# Substitutions in a nanobody against a sigma-70 region 2 protein

The target is an RNA polymerase sigma-70 region 2 domain-containing protein from a Bacteroidota bacterium.

Target sequence: MMNQYNDWTDDDTRWVKRELAKRKRLVDELRSFGVDLEDIVQEVSIRVWRGLCRYDPTKASRETWMTRQLEFALRDIRRKIDRGKF

Starting nanobody, numbered sequentially: QVQLQESGGGLVQAGSSLRLACAATGSDFRILSMGWYRQAPGKQRGMVAIIKILGSINYADSVKGRFTISRDNAKNTVYLQMNSLKPEDTATYYCHAKVVREEGGTPVNYDYWGQGTQVTVSS

Co-folded model of the target and the binder:
């Protein structure tokens, strides 16, 4: 479902990079397995963007919702690597 | 240990298509990327197409638009669909996998290579 809140801008990409910088421990763990930072940024961005299709402004700010999606994305990426499924 | 088995090579005429497959088998491995390299006589082995665990794909410029890499997660198998083949595509094609293992709690990356499959494109 598309809505008016899922337009993605350069500001949103910069936001993702800033939020990943705040979560250095989790990002460093992913990188220690050989996963490139560029790929982490791209995958997190895609997942946050997809999550905006479900965003409801009556329940949370856009930034609060995006933060939740980013945190879920990082945990899911780590779990995918841990499971060893390609 | 990881074993890579290529299949699908052969001799074809220019303009034809081939589909290569590479299956990864073994135990205690986590694959970070899989793909294909090729080497013609007298040349260095070069990247053709790589698909990484998070889904990003890299192609050599010489094959973009003609070759497509894909994966079947259920079988730990990658495929290379090679369309519009040219004589310059003639090479031995090697499957490659980058794998991570934990050694004493520390992640270590390993490169595994298949034995290679010959692709020959006649004019």
């Amino acid at each position: 479902m598309m809505n008016q809140y899922n337009d993605w801008t350069d500001d949103d990409t910069r936001w993702v990079k800033r939020e990943l910088a705040k979560r250095k421990r989790l990002v460093d763990e992913l990188r220690s397995f050989g996963v490139d930072l560029e790929d982490i940024v791209q995958e997190v961005s895609i997942r946050v963007w997809r999550g905006l299709c479900r965003y409801d402004p009556t329940k949370a700010s856009r930034e609060t919702w995006m933060t939740r999606q980013l945190e879920f994305a990082l945990r899911d990426i780590r779990r995918k690597i841990d499971r060893g499924k390609f | 240990q990881v074993q890579l088995q290529e299949s699908g090579g052969g001799l074809v005429q220019a303009g034809s298509s081939l589909r290569l497959a590479c299956a990864a088998t073994g135990s205690d491995f986590r694959i970070l990327s899989m793909g294909w390299y090729r080497q013609a006589p007298g040349k260095q082995r070069g990247m053709v197409a790589i698909i990484k665990i998070l889904g990003s794909i890299n192609y050599a410029d010489s094959v973009k638009g003609r070759f497509t890499i894909s994966r079947d997660n259920a079988k730990n198998t990658v495929y290379l669909q090679m369309n519009s083949l040219k004589p310059e595509d003639t090479a031995t094609y090697y499957c490659h996998a980058k794998v991570v293992r934990e050694e004493g709690g520390t992640p270590v990356n390993y490169d595994y290579w298949g034995q290679g499959t010959q692709v020959t494109v006649s004019s």

All structures and all judgments about binding here are computed rather than measured.

## 1. Pro107 to Leu

Pro107, in the binder's CDR3, rests against the target's helical Ser32 and Phe33. I'd call leucine a predicted loser for binding. It keeps Phe33 but loses Ser32, and the binder's Val100 also leaves Phe33, although its Arg30 gains a hydrogen bond to the target's Ile81 backbone. Proline's rigidity may hold the loop in shape, and the starting design remains the baseline.

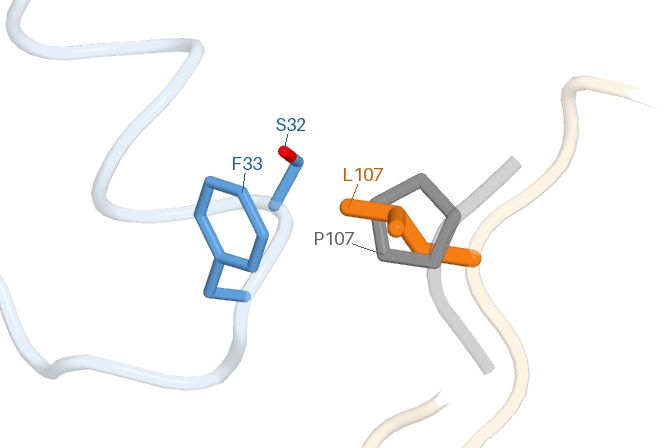
Pro107 to Leu beside Ser32 and Phe33, with the old side chain gray, the new one orange and target residues blue. Only one of the repeated predictions is pictured each time, with dashes for its possible hydrogen bonds; some don't hold up in repeat predictions, and the text doesn't count them.

## 2. Arg30 to Gln

Arg30, in CDR1, touches the target's Gly84 and forms a salt bridge with Asp82. This variant's predicted affinity is similar to the baseline's, so arginine stays. Glutamine touches the target's Ile81 and Gly84 and hydrogen-bonds to the Gly84 and Lys85 backbone, while the binder's Ile53 loses Ile81. The new hydrogen bonds plausibly offset the missing salt bridge.

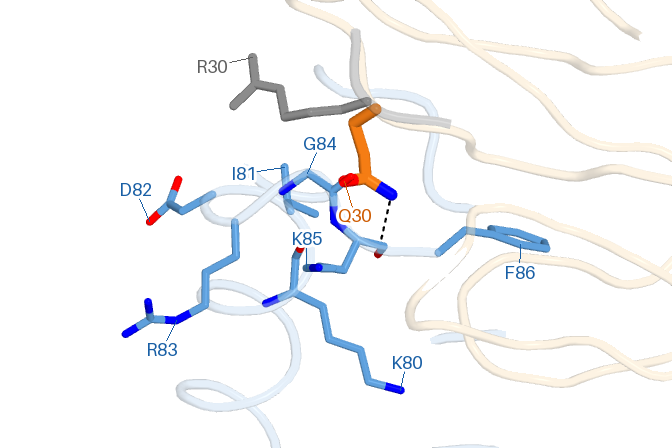
Arg30 to Gln, with target residues Lys80 through Phe86.

## 3. Ile53 to Tyr

Ile53, in CDR2, lies against the target's Lys80, Ile81 and Phe86 and makes a backbone hydrogen bond to Lys80. Tyrosine here greatly weakens predicted binding. The complex cannot be modelled reliably, perhaps because the ring is too bulky for this space.

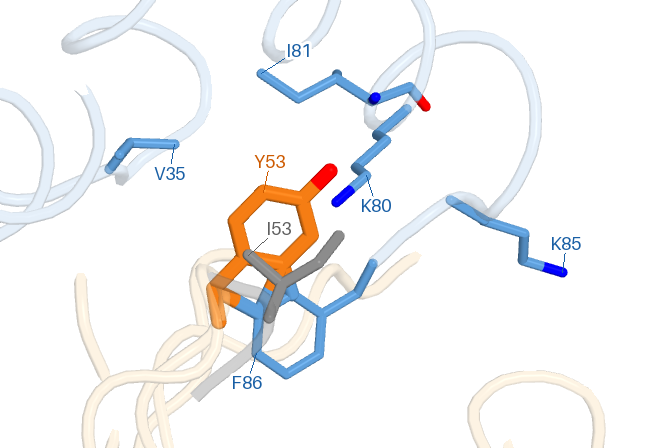
Ile53 to Tyr, with the target's Val35, Lys80, Ile81, Lys85 and Phe86.

## 4. Ile51 to Val

Ile51, in CDR2, is among the binder residues surrounding the target's terminal Phe86. The computed verdict is that binding holds steady, and the baseline is unchanged. Valine still reaches Phe86, so the extra carbon seems dispensable, although the binder's Arg30 fits less closely against the target's Asp82.

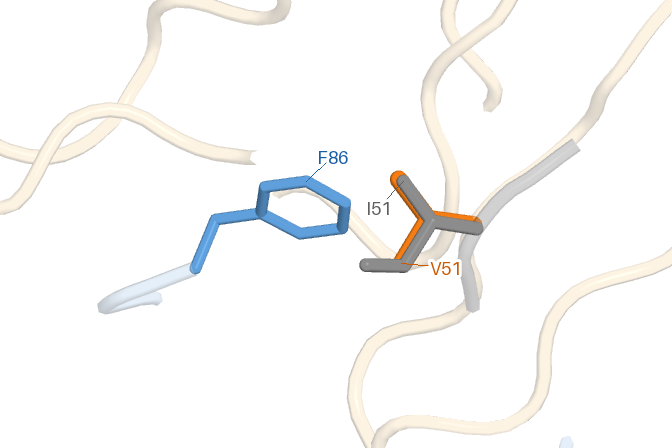
Ile51 to Val beside the target's Phe86.

## 5. Ser33 to Tyr

The binder's Ser33, in CDR1, only grazes the target's Phe86. Think of tyrosine as a predicted downgrade. Yet it hydrogen-bonds to the target's Asp36 and Gly34 backbone, and the binder's Asn73 gains a bond to the Phe86 backbone. These contacts do not explain the loss, and they show that added hydrogen bonds need not help.

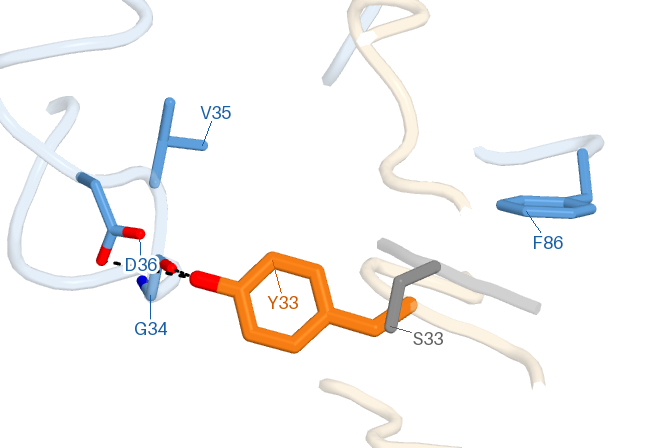
Ser33 to Tyr, with the target's Gly34, Val35, Asp36 and Phe86.

## 6. Ile53 to Gly

The binder's Ile53 spans the target's Lys80, Ile81 and Phe86. With glycine, the binder is expected to lose much affinity. No trustworthy bound arrangement emerges. Removing the side chain probably leaves a gap and loosens the loop; taken with tyrosine, this suggests a need for a medium-sized hydrophobic residue.

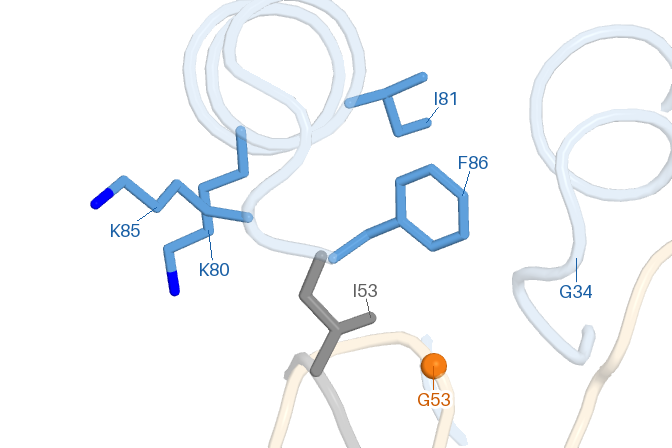
Ile53 to Gly, with the target's Gly34, Lys80, Ile81, Lys85 and Phe86.

## 7. Glu102 to Gln

Glu102, in CDR3, leans on the target's Phe33. I'd count glutamine as a loss for predicted binding. It scarcely reaches Phe33, while the binder's Pro107 loses the target's Ser32 and its Asn73 loses Phe86. Looser packing may outweigh a new hydrogen bond from the binder's Arg30 to the target's Asp82 backbone.

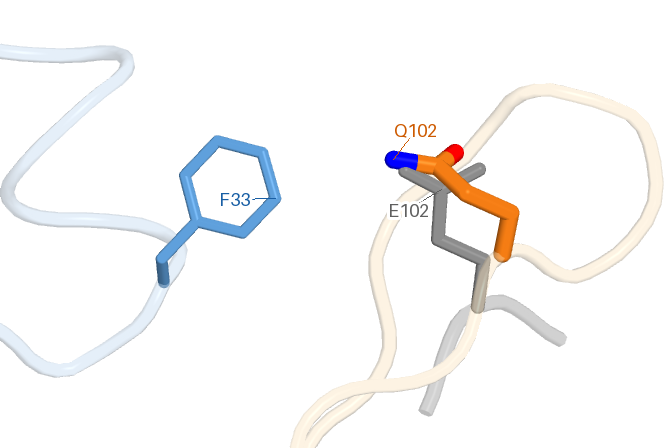
Glu102 to Gln beside the target's Phe33.

## 8. Met34 to Tyr

The binder's Met34, in CDR1, contacts the target's Phe86. Predicted affinity for this variant is lower than the baseline's. Its placement on the target is uncertain, but a rigid ring may fit poorly where flexible methionine can bend around Phe86.

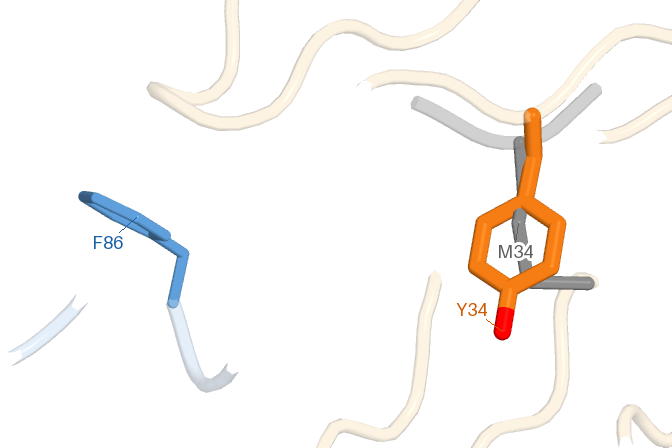
Met34 to Tyr beside the target's Phe86.

## 9. Phe29 to Val

Phe29, in CDR1, makes only glancing contact with the target's Gly84. Valine strengthens predicted binding, and this variant becomes the baseline. The contact stays marginal and does not explain the gain. One possibility is that a smaller side chain lets CDR1 settle more favorably.

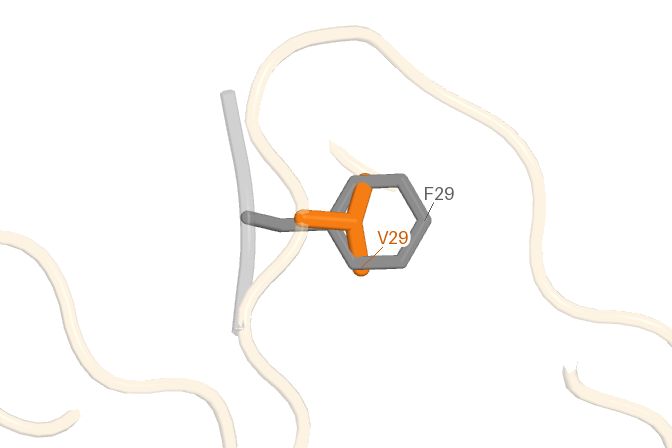
Phe29 to Val, with no target residue close enough to draw.

## 10. Ser33 to Ala

The binder's Ser33 sits just within reach of the target's Phe86. The modelled verdict on alanine is steady binding, so serine stays. Alanine brushes Phe86 just as lightly. The hydroxyl appears unnecessary, and the earlier tyrosine result suggests that small size matters more.

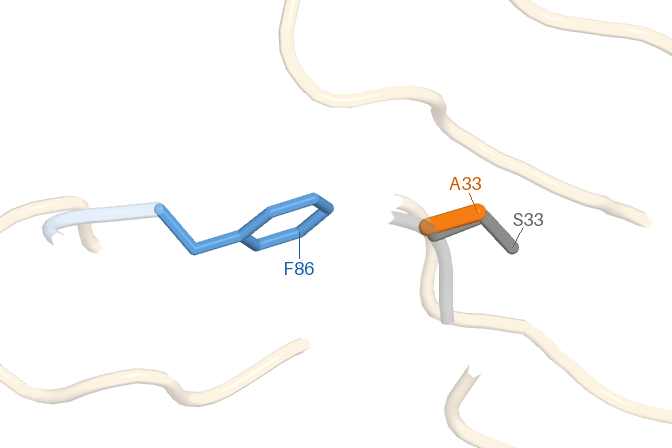
Ser33 to Ala beside the target's Phe86.

## 11. Lys52 to Arg

Lys52, in CDR2, forms salt bridges with the target's Asp36 and Asp39. Think of arginine as neutral for predicted binding; it is not carried forward. It loses both bridges and only skims those aspartates and Phe86. Its positive charge may still complement this acidic patch without close pairing.

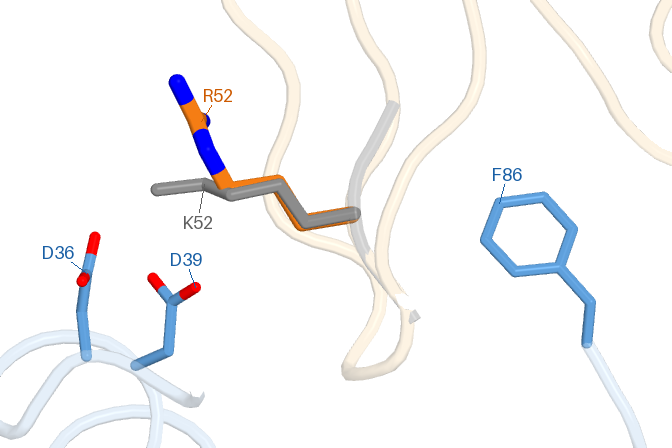
Lys52 to Arg, with the target's Asp36, Asp39 and Phe86.

## 12. Asn109 to Asp

Asn109, in CDR3, lightly touches the target's Phe33 and Gly34. After this substitution, the binder shows a large predicted loss in affinity. The model cannot place it with confidence. Aspartate is nearly the same size, so the likely cost is a negative charge beside a nonpolar surface.

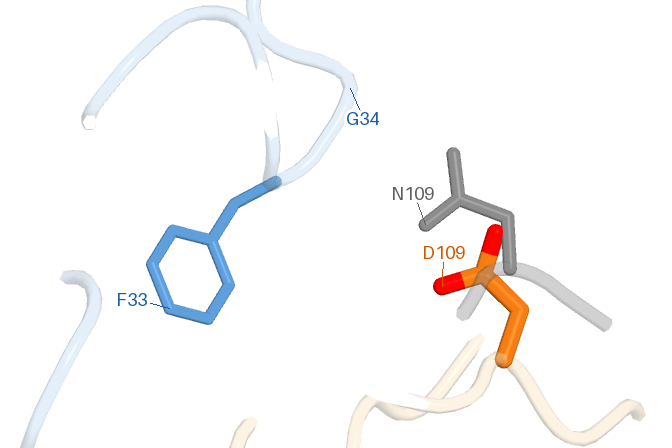
Asn109 to Asp, with the target's Phe33 and Gly34.

## 13. Leu32 to Phe

In the current baseline, CDR1's Leu32 sits against the target's loop residue Gly34. I'd call phenylalanine a heavy loser for predicted binding. The ring instead meets the target's Phe33, Val35 and Ile81, and the binder's Ile31 gains a backbone hydrogen bond with the target's Gly84. Despite these additions, its bulk may disturb the close fit at Gly34.

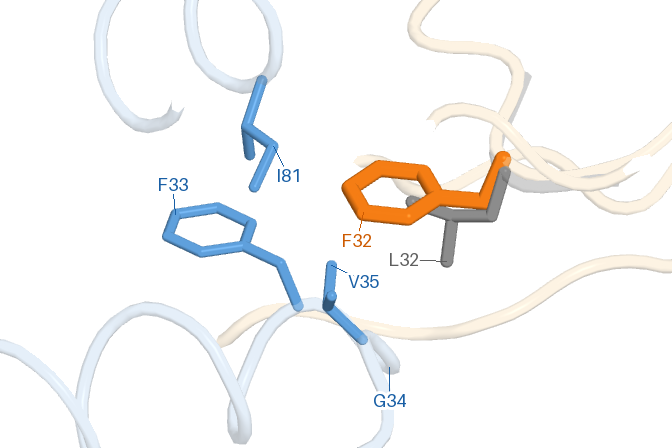
Leu32 to Phe, with the target's Phe33, Gly34, Val35 and Ile81.

## 14. Glu102 to Tyr

The binder's Glu102 lies alongside the target's Phe33. This variant's computed affinity falls below the baseline's. Tyrosine keeps that contact, so packing offers no clear explanation. Both replacements tried here remove a negative charge, which hints that the charge helps.

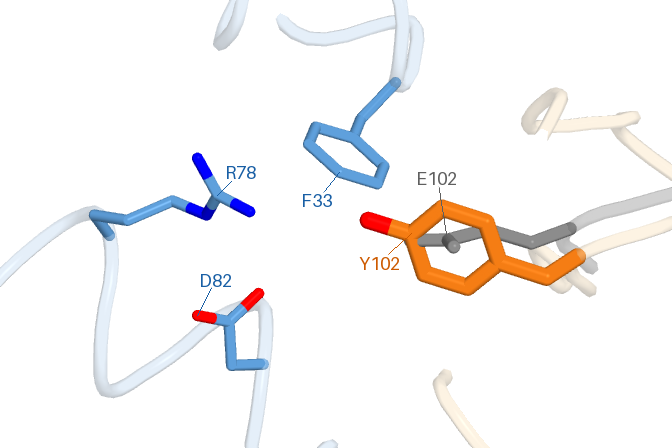
Glu102 to Tyr, with the target's Phe33, Arg78 and Asp82.

## 15. Val108 to Ile

Val108, in CDR3, has no stable contact with the target. Isoleucine leaves predicted binding much as it is, and valine stays. The new side chain also stays off the interface, which probably explains the tolerance. The binder's Glu102 now lies near the target's like-charged Asp82, without an evident net cost.

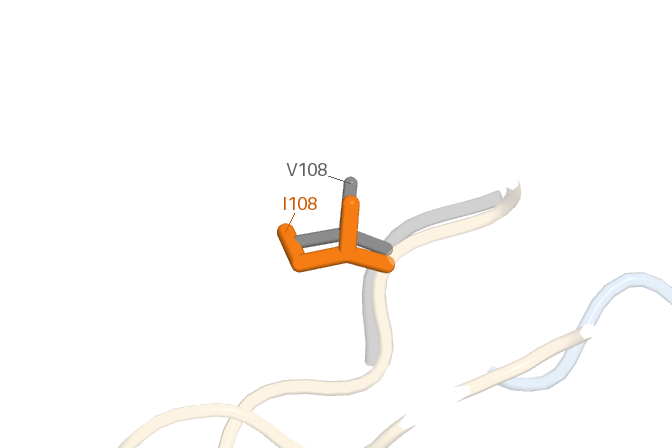
Val108 to Ile, with no target residue close enough to draw.

## 16. Leu32 to Glu

The binder's Leu32 covers the target's Gly34. The predicted verdict on glutamate is much worse binding. No dependable complex is obtained. Burying a carboxylate here, near the target's acidic Asp36 and Asp39, would probably be costly.

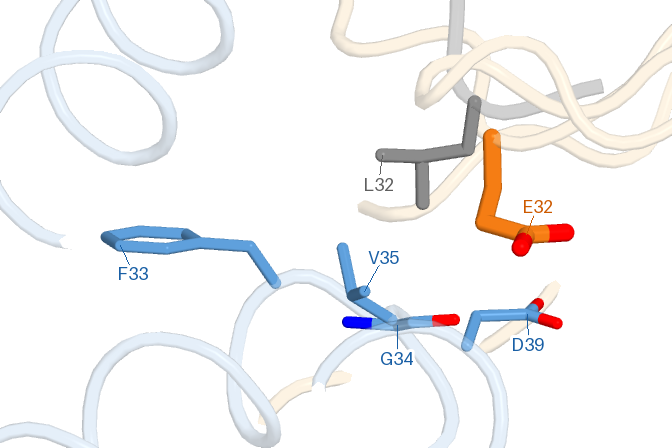
Leu32 to Glu, with the target's Phe33, Gly34, Val35 and Asp39.

## 17. Leu32 to Ile

The binder's Leu32 presents a branched, nonpolar side chain to the target's Gly34. Think of isoleucine as a predicted upgrade; it joins Val29 in the new baseline. It keeps the Gly34 contact, while the binder's Ile53 loses its backbone hydrogen bond to the target's Lys80. The contacts do not account for the gain, but branching nearer the backbone may improve the fit without adding bulk or charge.

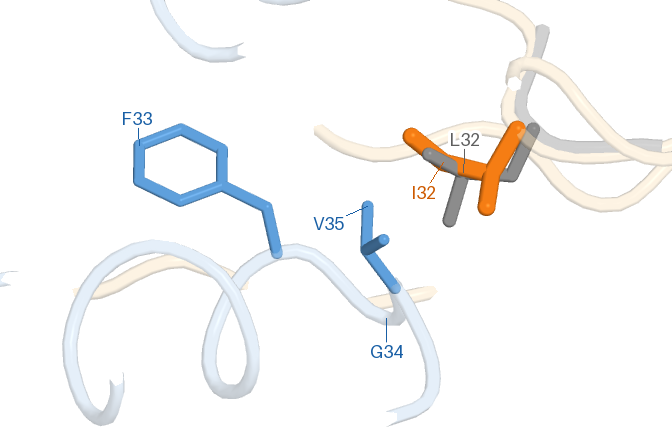
Leu32 to Ile, with the target's Phe33, Gly34 and Val35.

## 18. Arg30 to Tyr

The binder's Arg30 pairs with the target's Asp82 and touches Gly84. With tyrosine, expected affinity drops far below the baseline's, and the substitution is not kept. The binding arrangement is unresolved. Since glutamine was tolerated, the likely problem is the stiff ring replacing a flexible polar chain, more than the lost charge.

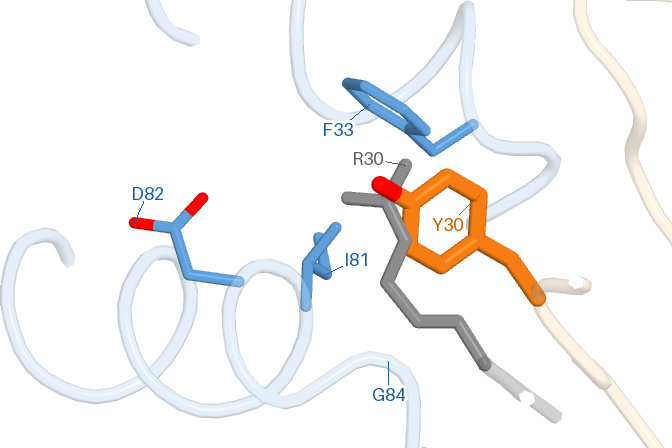
Arg30 to Tyr, with the target's Phe33, Ile81, Asp82 and Gly84.

## The best design

The best design carries Phe29 to Val and Leu32 to Ile. It is predicted to bind far better than the starting nanobody, with moderate confidence in the modelled interface.

Final sequence: QVQLQESGGGLVQAGSSLRLACAATGSDVRIISMGWYRQAPGKQRGMVAIIKILGSINYADSVKGRFTISRDNAKNTVYLQMNSLKPEDTATYYCHAKVVREEGGTPVNYDYWGQGTQVTVSS

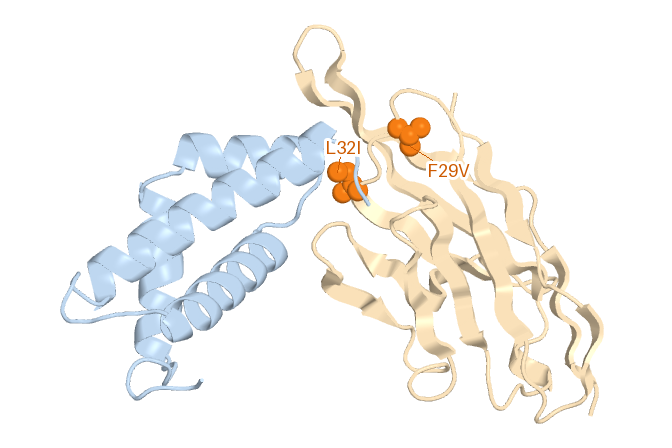
The final complex, with the target pale blue, the binder pale orange and the substituted side chains as orange spheres.

## What this target wants from a binder

The predictions favor moderately sized nonpolar side chains around the target's Phe86, supplied by the binder's Ile31, Met34, Ile53 and isoleucine or valine at 51. They also favor isoleucine at binder position 32 against the target's Gly34, valine over phenylalanine at 29, and a small residue at 33. The binder's Val100, Glu102 and Pro107 cover the target's Phe33, with glutamate and proline preferred to the replacements tried.

Polar contacts look more adaptable. Binder position 30 accepts arginine or glutamine, and 52 accepts lysine or arginine facing the target's aspartates. The binder's Ser56 hydrogen-bonds to the target's Asp39, and its Leu54 contacts Val35, Asp39, Ile40, Glu43 and Ile77, though neither binder position was varied.

The predictions disfavor aromatic replacements at binder positions 30, 32, 33, 34, 53 and 102, glycine at 53, and negative charge at 32 or 109. Overall, they favor a close fit from modest side chains over extra contacts from large ones.